A phenylalanine next to the chain's end is the only aromatic residue in this binding site, a surface of strands and acid-rich loops. The target is a transcription elongation factor GreA/GreB C-terminal domain-containing protein from Micrococcales, and the binder is a nanobody. Nothing here rests on measurement: every structure and outcome is a prediction.

Target sequence: MEDVVEKIWMTPTALQRLQEELAELTRGGAQSSARARELRGLIEHAEVAAKPDDGRVEPGMQVSVRFESTGREATFLLGSRALAGLDPTVEVDVYSADSPLGRALVGSTVGSTVTFTPPAGQQRVSVLAAVPFA

Starting nanobody: QVQLQESGGGLVQAGGSLRLSCAASGRTDSIHAMGWFRQAPGTEREFVAAINKIRGGTYYADSVKGRFTISIDKAKNTVYLQMNSLKPEDTAVYYCAAASGGRGARGELYWGQGTQVTVSS

Predicted starting complex, target first:
């Protein structure tokens, strides 16, 4: 792959907020600032399209899991907490795709069980639902 | 809150058919996926089938592909599981599940109380 930075899923509202911030920095004469460069990178690599509704987990999906050791269930958006925080309509918990759990979940399918190793020891996690975040 | 009520379970001979229903009530506008799980005595609850309420995509466990069909009546907030070519190993309590989420909603997973399906040989 020619670039080393993949697309970064975010909501359309989050993208709009990044674009607004960049425009404000540019009007203020800060177009060469570190923040302006960061914003241009995020905007250039933004992906706002809904993910395929195929039951395969990827960033941009809302995922429900069961932690098998405890029976606890959790539902969360898999993505960037910082970018999701730009969109006030995102009220579901957000888990990072780069966390140990997130890395184990990406590429799995609804109905499968994955394992990951948090500091407290290995856990089995069943994927109960995965749907594109709307 | 969302409440789920299953129906349609029963006793059926191997090779037969049953149709399960699950009606959702309460805050159903927040539901964006519904599905079925099953649990036989001494086993973990296993996934059977799911449908995306918004986009209509369906997914099946390998053990039921080609035999079971999930569908939804959005107007009634009711999901169905048509089970054909039933085998004794399909014997289980079948649970309906619904996942809430999307914009303006907190994500939760809701369960029904289950309906028994018994397939005799």
């Amino acid at each position: 792959m020619e670039d080393v930075v993949e697309k970064i899923w975010m909501t359309p509202t989050a993208l709009q907020r990044l674009q607004e911030e960049l425009a404000e920095l540019t009007r203020g004469g800060a177009q060469s600032s570190a923040r302006a460069r960061e914003l241009r990178g995020l905007i250039e690599h933004a992906e706002v399209a809904a993910k395929p509704d195929d039951g395969r987990v990827e960033p941009g999906m809302q995922v429900s899991v069961r932690f098998e050791s405890t029976g606890r269930e959790a539902t969360f958006l898999l993505g960037s907490r910082a970018l999701a925080g730009l969109d006030p309509t995102v009220e579901v918990d957000v888990y990072s795709a780069d966390s140990p759990l997130g890395r184990a979940l990406v590429g799995s399918t609804v109905g499968s069980t994955v394992t990951f190793t948090p500091p407290a020891g290995q856990q089995r996690v069943s994927v109960l639902a995965a749907v594109p975040f709307a | 809150q969302v409440q789920l009520q299953e129906s349609g379970g029963g006793l059926v001979q191997a090779g037969g058919s049953l149709r399960l229903s699950c009606a959702a009530s309460g805050r159903t506008d927040s539901i964006h996926a519904m599905g079925w799980f099953r649990q036989a005595p001494g086993t973990e609850r296993e996934f059977v089938a799911a449908i995306n309420k918004i986009r209509g995509g369906t997914y099946y466990a390998d053990s039921v592909k080609g035999r079971f069909t999930i569908s939804i009546d959005k107007a009634k907030n009711t999901v169905y599981l048509q089970m054909n070519s039933l085998k004794p190993e399909d014997t289980a309590v079948y649970y309906c599940a619904a996942a809430s989420g999307g914009r303006g909603a907190r994500g939760e997973l809701y369960w029904g109380q289950g309906t028994q399906v018994t397939v005799s040989s």

Numbering runs sequentially along each chain, rather than by an antibody scheme. At the start, the binder's CDR2 loop meets target D53, its CDR3 loop meets target Q62 and the chain's end, and its framework rests against target L128. Each set of mutations is made in the best binder so far, called the working design.

## Design 1: position 109

Could L109→I give the binder a tighter hold on the target?

Result: Yes, a tighter hold is predicted, and the mutation is kept. In CDR3, isoleucine retains leucine's contact with target L128 and adds target E73, so its branching may suit this strand surface better. An unfavorable approach between binder E44 and target E68, both negative, also disappears.

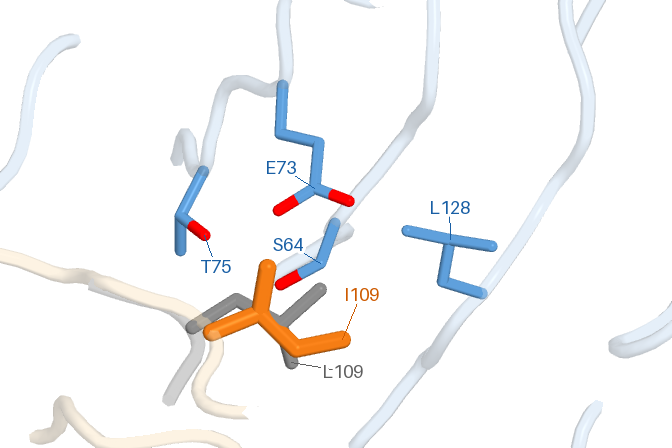
L109→I near target S64, E73, T75 and L128, with the old side chain gray, the new one orange and target residues blue. Only one of the repeated predictions is pictured each time, with dashes for its possible hydrogen bonds; the text goes by what most predictions agree on, which may be fewer bonds.

## Design 2: position 99

Which label fits A99→R: beneficial, detrimental or neutral?

Result: Strongly detrimental in the prediction. Alanine, at the base of CDR3, only grazes target S64 and A129. Arginine yields no reliable binding pose, perhaps because a long, charged side chain has no room there.

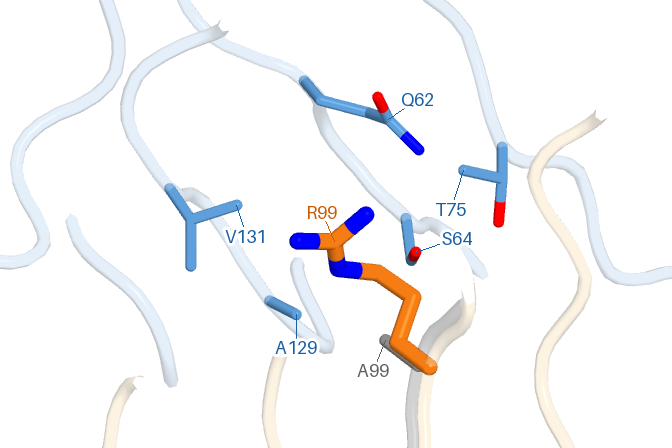
A99→R near target Q62, S64, A129 and V131.

## Design 3: position 102

Is G102→E predicted to improve on the working design?

Result: No, it is a large step backward. This CDR3 glycine hydrogen-bonds to target Q62 through its backbone, whereas the glutamate variant cannot be placed with confidence. The loop may need glycine's flexibility or small size.

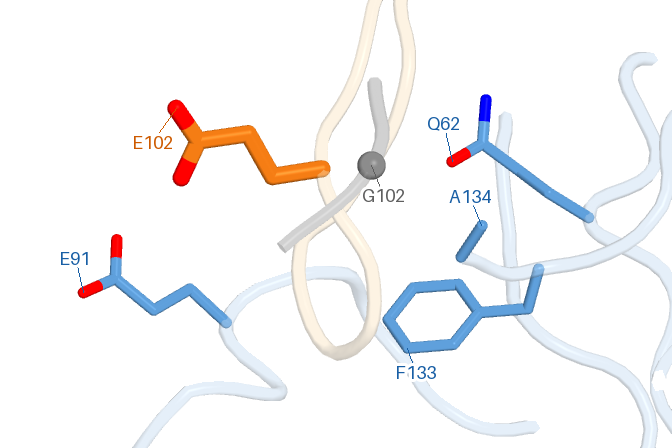
G102→E, laid onto the earlier design's pose, near target Q62, E91, F133 and A134.

## Design 4: position 59

Could Y59→F tighten the binder's hold?

Result: No, the predicted hold stays similar, and tyrosine remains. Removing the hydroxyl from this CDR2 residue costs a hydrogen bond to target D53, but the ring still lies against target D53, D54 and G55. That bond appears to contribute little.

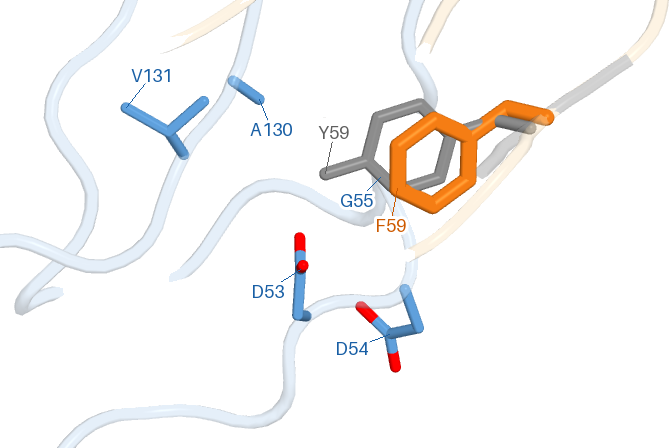
Y59→F beside target D53, D54 and G55.

## Design 5: positions 101 and 108

Is G101→Y + E108→K beneficial, detrimental or neutral?

Result: Detrimental, as computed. Tyrosine presses against target Q62, which glycine only brushed, while position 108 stays at the fringe of target T75. Binder G102 loses its hydrogen bond to target Q62, and binder R103 loses its salt bridge to target D87 and hydrogen bond to target T89. These CDR3 losses may outweigh the new packing, though neither mutation can be singled out.

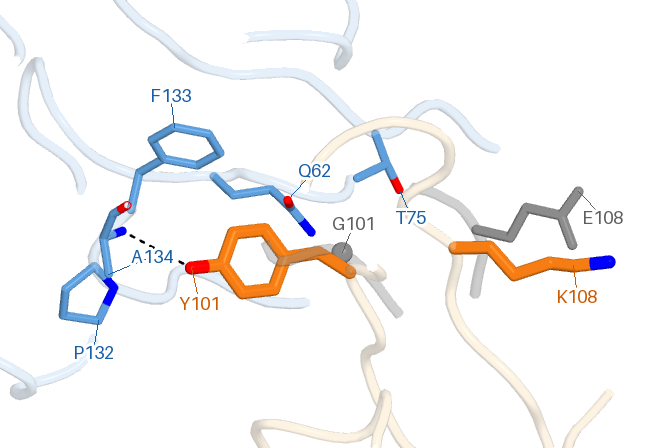
G101→Y + E108→K near target Q62, T75 and F133.

## Design 6: position 107

Would G107→L be an improvement on the working design?

Result: Yes, an improvement is predicted, and it is carried forward. Glycine scarcely reaches target T75 and V92. Leucine packs against target Q62, A129 and V131 and makes a backbone hydrogen bond to Q62, plausibly anchoring CDR3 by covering a partly hydrophobic patch.

The pose shifts too. Binder H32 gains a hydrogen bond to target D53 as binder G57 loses one, binder F47 leaves target V110, and binder E44 again approaches target E68.

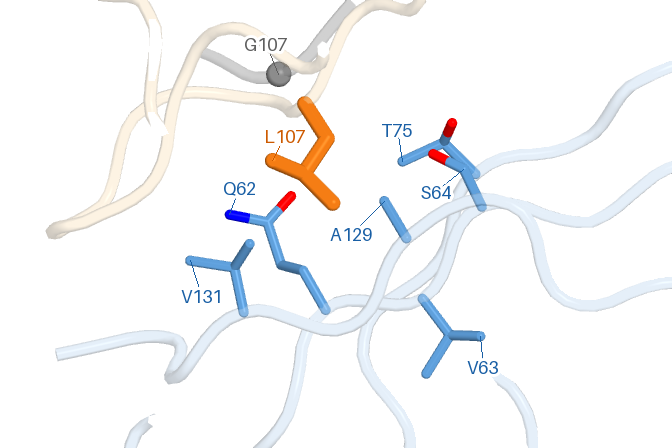
G107→L, with the old binder laid onto the new pose, among target Q62, S64, A129 and V131.

## Design 7: position 106

Could R106→Y give a tighter hold?

Result: No, a far looser hold is predicted. Arginine lies against target V92 in an acidic loop, but with tyrosine no dependable pose emerges. A rigid ring may fit poorly where a flexible chain can adapt.

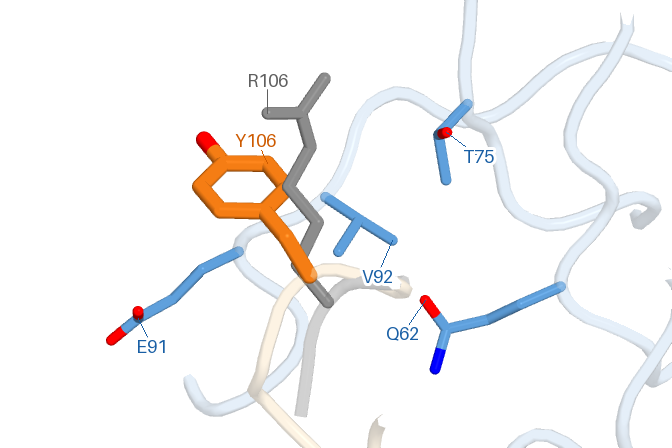
R106→Y near target Q62, E91 and V92.

## Design 8: positions 54 and 104

Choose one label for I54→K + G104→A: beneficial, detrimental or neutral?

Result: Detrimental in the model. In CDR2, isoleucine skims target D53, and lysine finds no lasting partner despite its opposite charge. In CDR3, alanine keeps glycine's backbone hydrogen bond to target F133, and binder R103 gains one to target Q62. These contacts do not explain the decline.

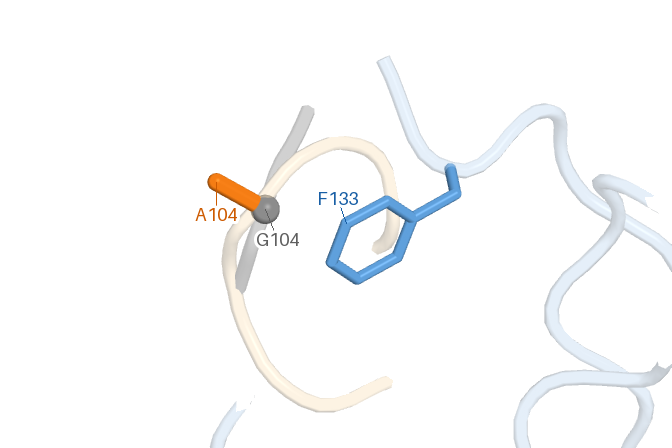
G104→A, from I54→K + G104→A, beside target F133.

## Design 9: position 107

Is the L107→I variant predicted to improve on the working design?

Result: No, it falls far behind. Isoleucine keeps the backbone bond to target Q62 and the packing against target Q62, A129 and V131, so the contacts offer no explanation. Branching closer to the backbone might strain the loop.

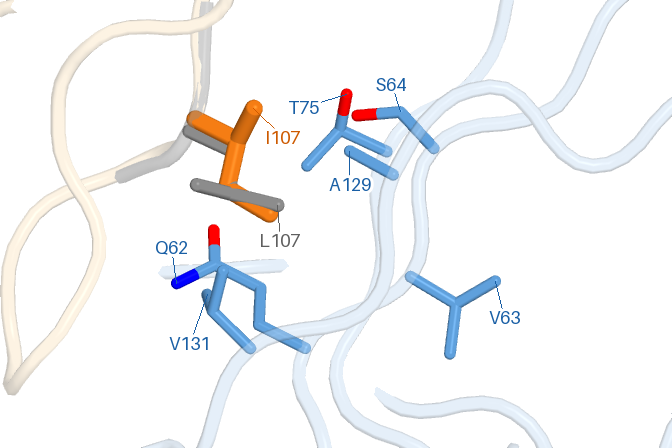
L107→I among target Q62, S64, A129 and V131.

## Design 10: positions 102 and 109

Could G102→S + I109→L strengthen the hold?

Result: No, the predicted hold is much looser. Glycine now lightly touches target Q62 and V131 through F133, while serine makes no consistent contact. Leucine keeps isoleucine's contact with target L128 but loses target S64. Both mutations may contribute, since other designs disfavor replacing G102 and favor I109.

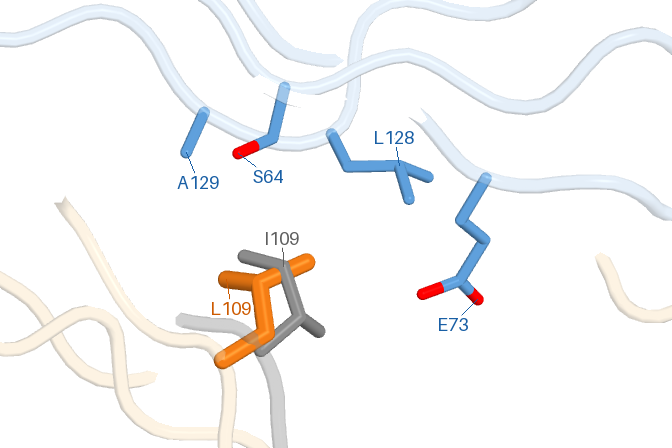
I109→L, from G102→S + I109→L, near target S64, E73 and L128.

## Design 11: positions 52 and 107

Is N52→D + L107→S beneficial, detrimental or neutral?

Result: Highly detrimental by prediction, with no trustworthy pose. Asparagine in CDR2 hydrogen-bonds to target D53, which aspartate would probably repel. Serine, small and polar, is unlikely to replace leucine's packing on target Q62, A129 and V131. Either change could be responsible.

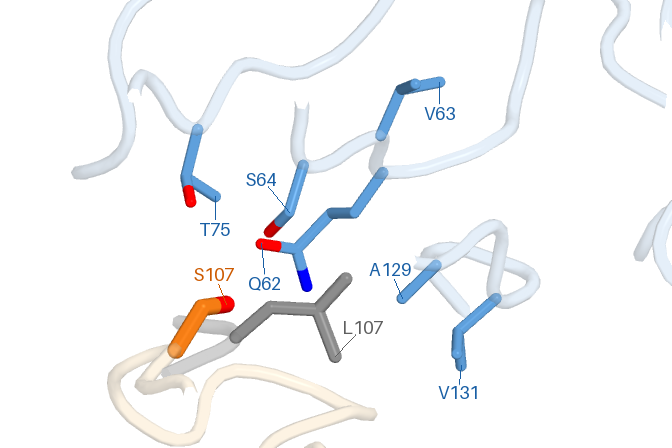
L107→S, from N52→D + L107→S, laid onto the earlier design's pose near target Q62, A129 and V131.

## Design 12: positions 59 and 104

Would Y59→L + G104→Y improve on the working design?

Result: Yes, this is a predicted improvement, and both mutations are kept. L59 gives up tyrosine's packing and hydrogen bonds with target D54 and G55, retaining only glancing contact. Y104 preserves the backbone bond to target F133 and adds packing against target F133 and A134, while binder L107 extends to target S64 and T75. Better CDR3 packing may outweigh the CDR2 losses, but neither mutation is tested alone.

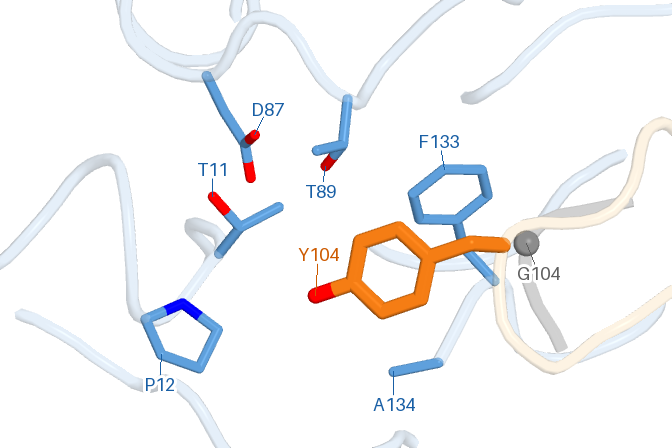
G104→Y, from Y59→L + G104→Y, near target D87, T89, F133 and A134.

## Design 13: position 106

Could R106→Q give the binder a firmer hold?

Result: No, the computed hold is about the same, and arginine stays. Glutamine still rests on target V92 but lacks arginine's hydrogen bond to the backbone of target E91, and binder L107 loses target A129. A flexible polar chain seems sufficient here, even without a charge.

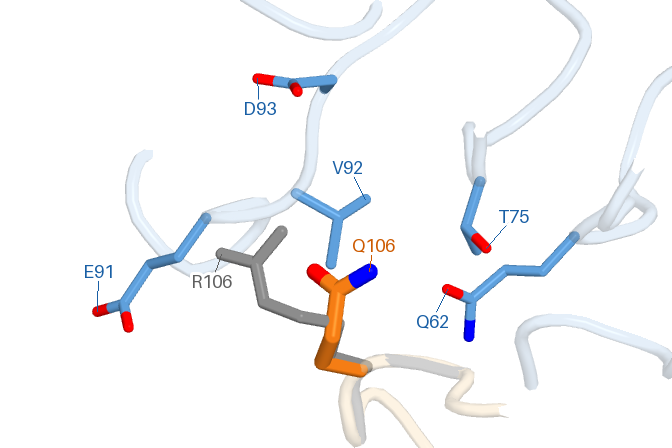
R106→Q near target E91, V92 and D93.

## Design 14: positions 104 and 109

Which label fits Y104→H + I109→W: beneficial, detrimental or neutral?

Result: Severely detrimental, as modelled, with no convincing pose. Histidine offers a smaller, more polar ring where tyrosine meets target F133 and A134. Tryptophan may be too bulky where isoleucine meets target S64. Their effects cannot be separated.

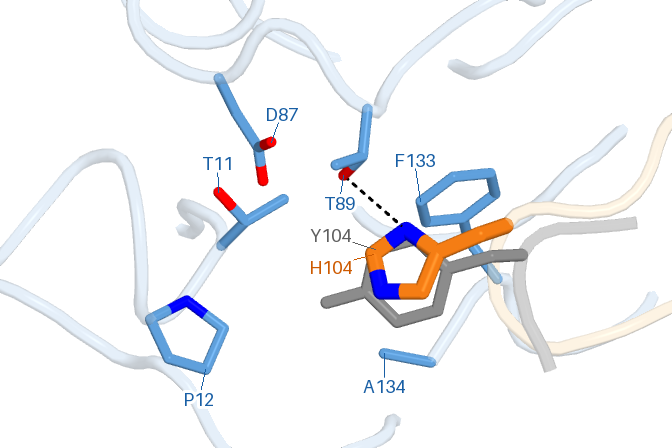
Y104→H, from Y104→H + I109→W, near target T89, F133 and A134.

## Design 15: position 103

Is R103→G predicted to be an improvement?

Result: No, the two are roughly equal, and arginine is retained. In this pose arginine bonds to target F133 through its backbone, and glycine substitutes backbone bonds to target Q62 and P132. Binder R106 loses its bond to target E91, and binder L107 slips off target S64 and T75. The side chain at 103 appears dispensable.

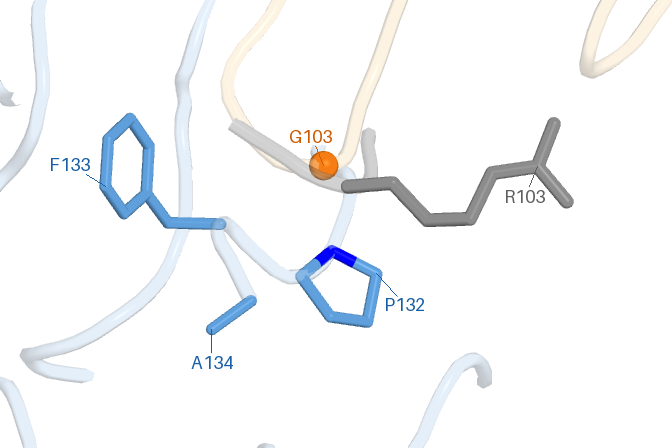
R103→G beside target P132, F133 and A134.

## Design 16: position 101

Could G101→L give a tighter hold?

Result: No, a similar hold is predicted, so glycine stays. Leucine packs against target V131, which glycine only skims, and binder Y104 gains target E91. However, binder R103 and Y104 lose their backbone bonds to target F133, and Y104 no longer packs against it. Gains and losses seem to cancel.

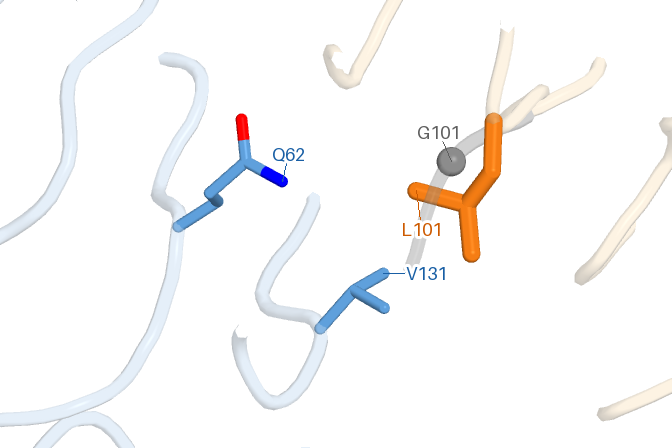
G101→L near target Q62 and V131.

## What the target favors

Design 12 is the best overall, carrying Y59→L + G104→Y + G107→L + L109→I. It is predicted to be far better than the start, with a confidently modelled interface.

Final nanobody: QVQLQESGGGLVQAGGSLRLSCAASGRTDSIHAMGWFRQAPGTEREFVAAINKIRGGTLYADSVKGRFTISIDKAKNTVYLQMNSLKPEDTAVYYCAAASGGRYARLEIYWGQGTQVTVSS

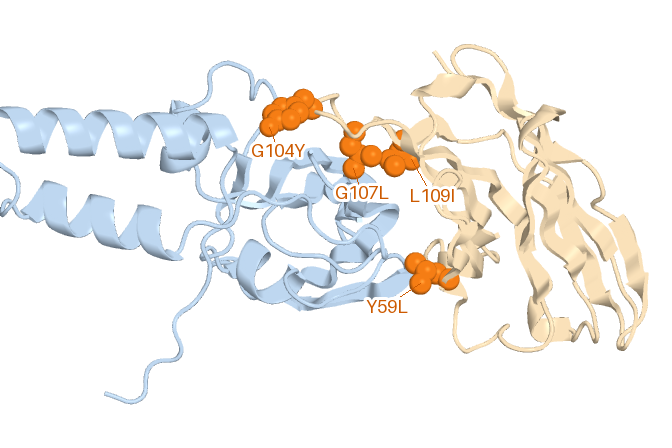
The final complex, with the target pale blue, the binder pale orange and side chains that differ from the start as orange spheres.

The predictions favor a CDR3 that combines close packing with backbone hydrogen bonds to target Q62 and F133. They prefer leucine at 107, covering target Q62 to S64, T75, A129 and V131, and isoleucine at 109, beside target S64. Tyrosine at 104 suits the target's terminal F133 and A134, though its support comes from a paired change. Position 106 accepts arginine or glutamine against target V92, while 59 and 103 appear more forgiving.

Around this core, binder H32 and N52 hydrogen-bond to target D53, binder F37 and W111 cover target L128, and binder E44 forms a salt bridge with target R124. Of these residues, only N52 is ever varied.

The predictions argue against arginine at 99, replacing glycine at 102, tyrosine at 106 and isoleucine at 107. Aspartate at 52, serine at 107, histidine at 104 and tryptophan at 109 are also suspect, although each appears only alongside another mutation.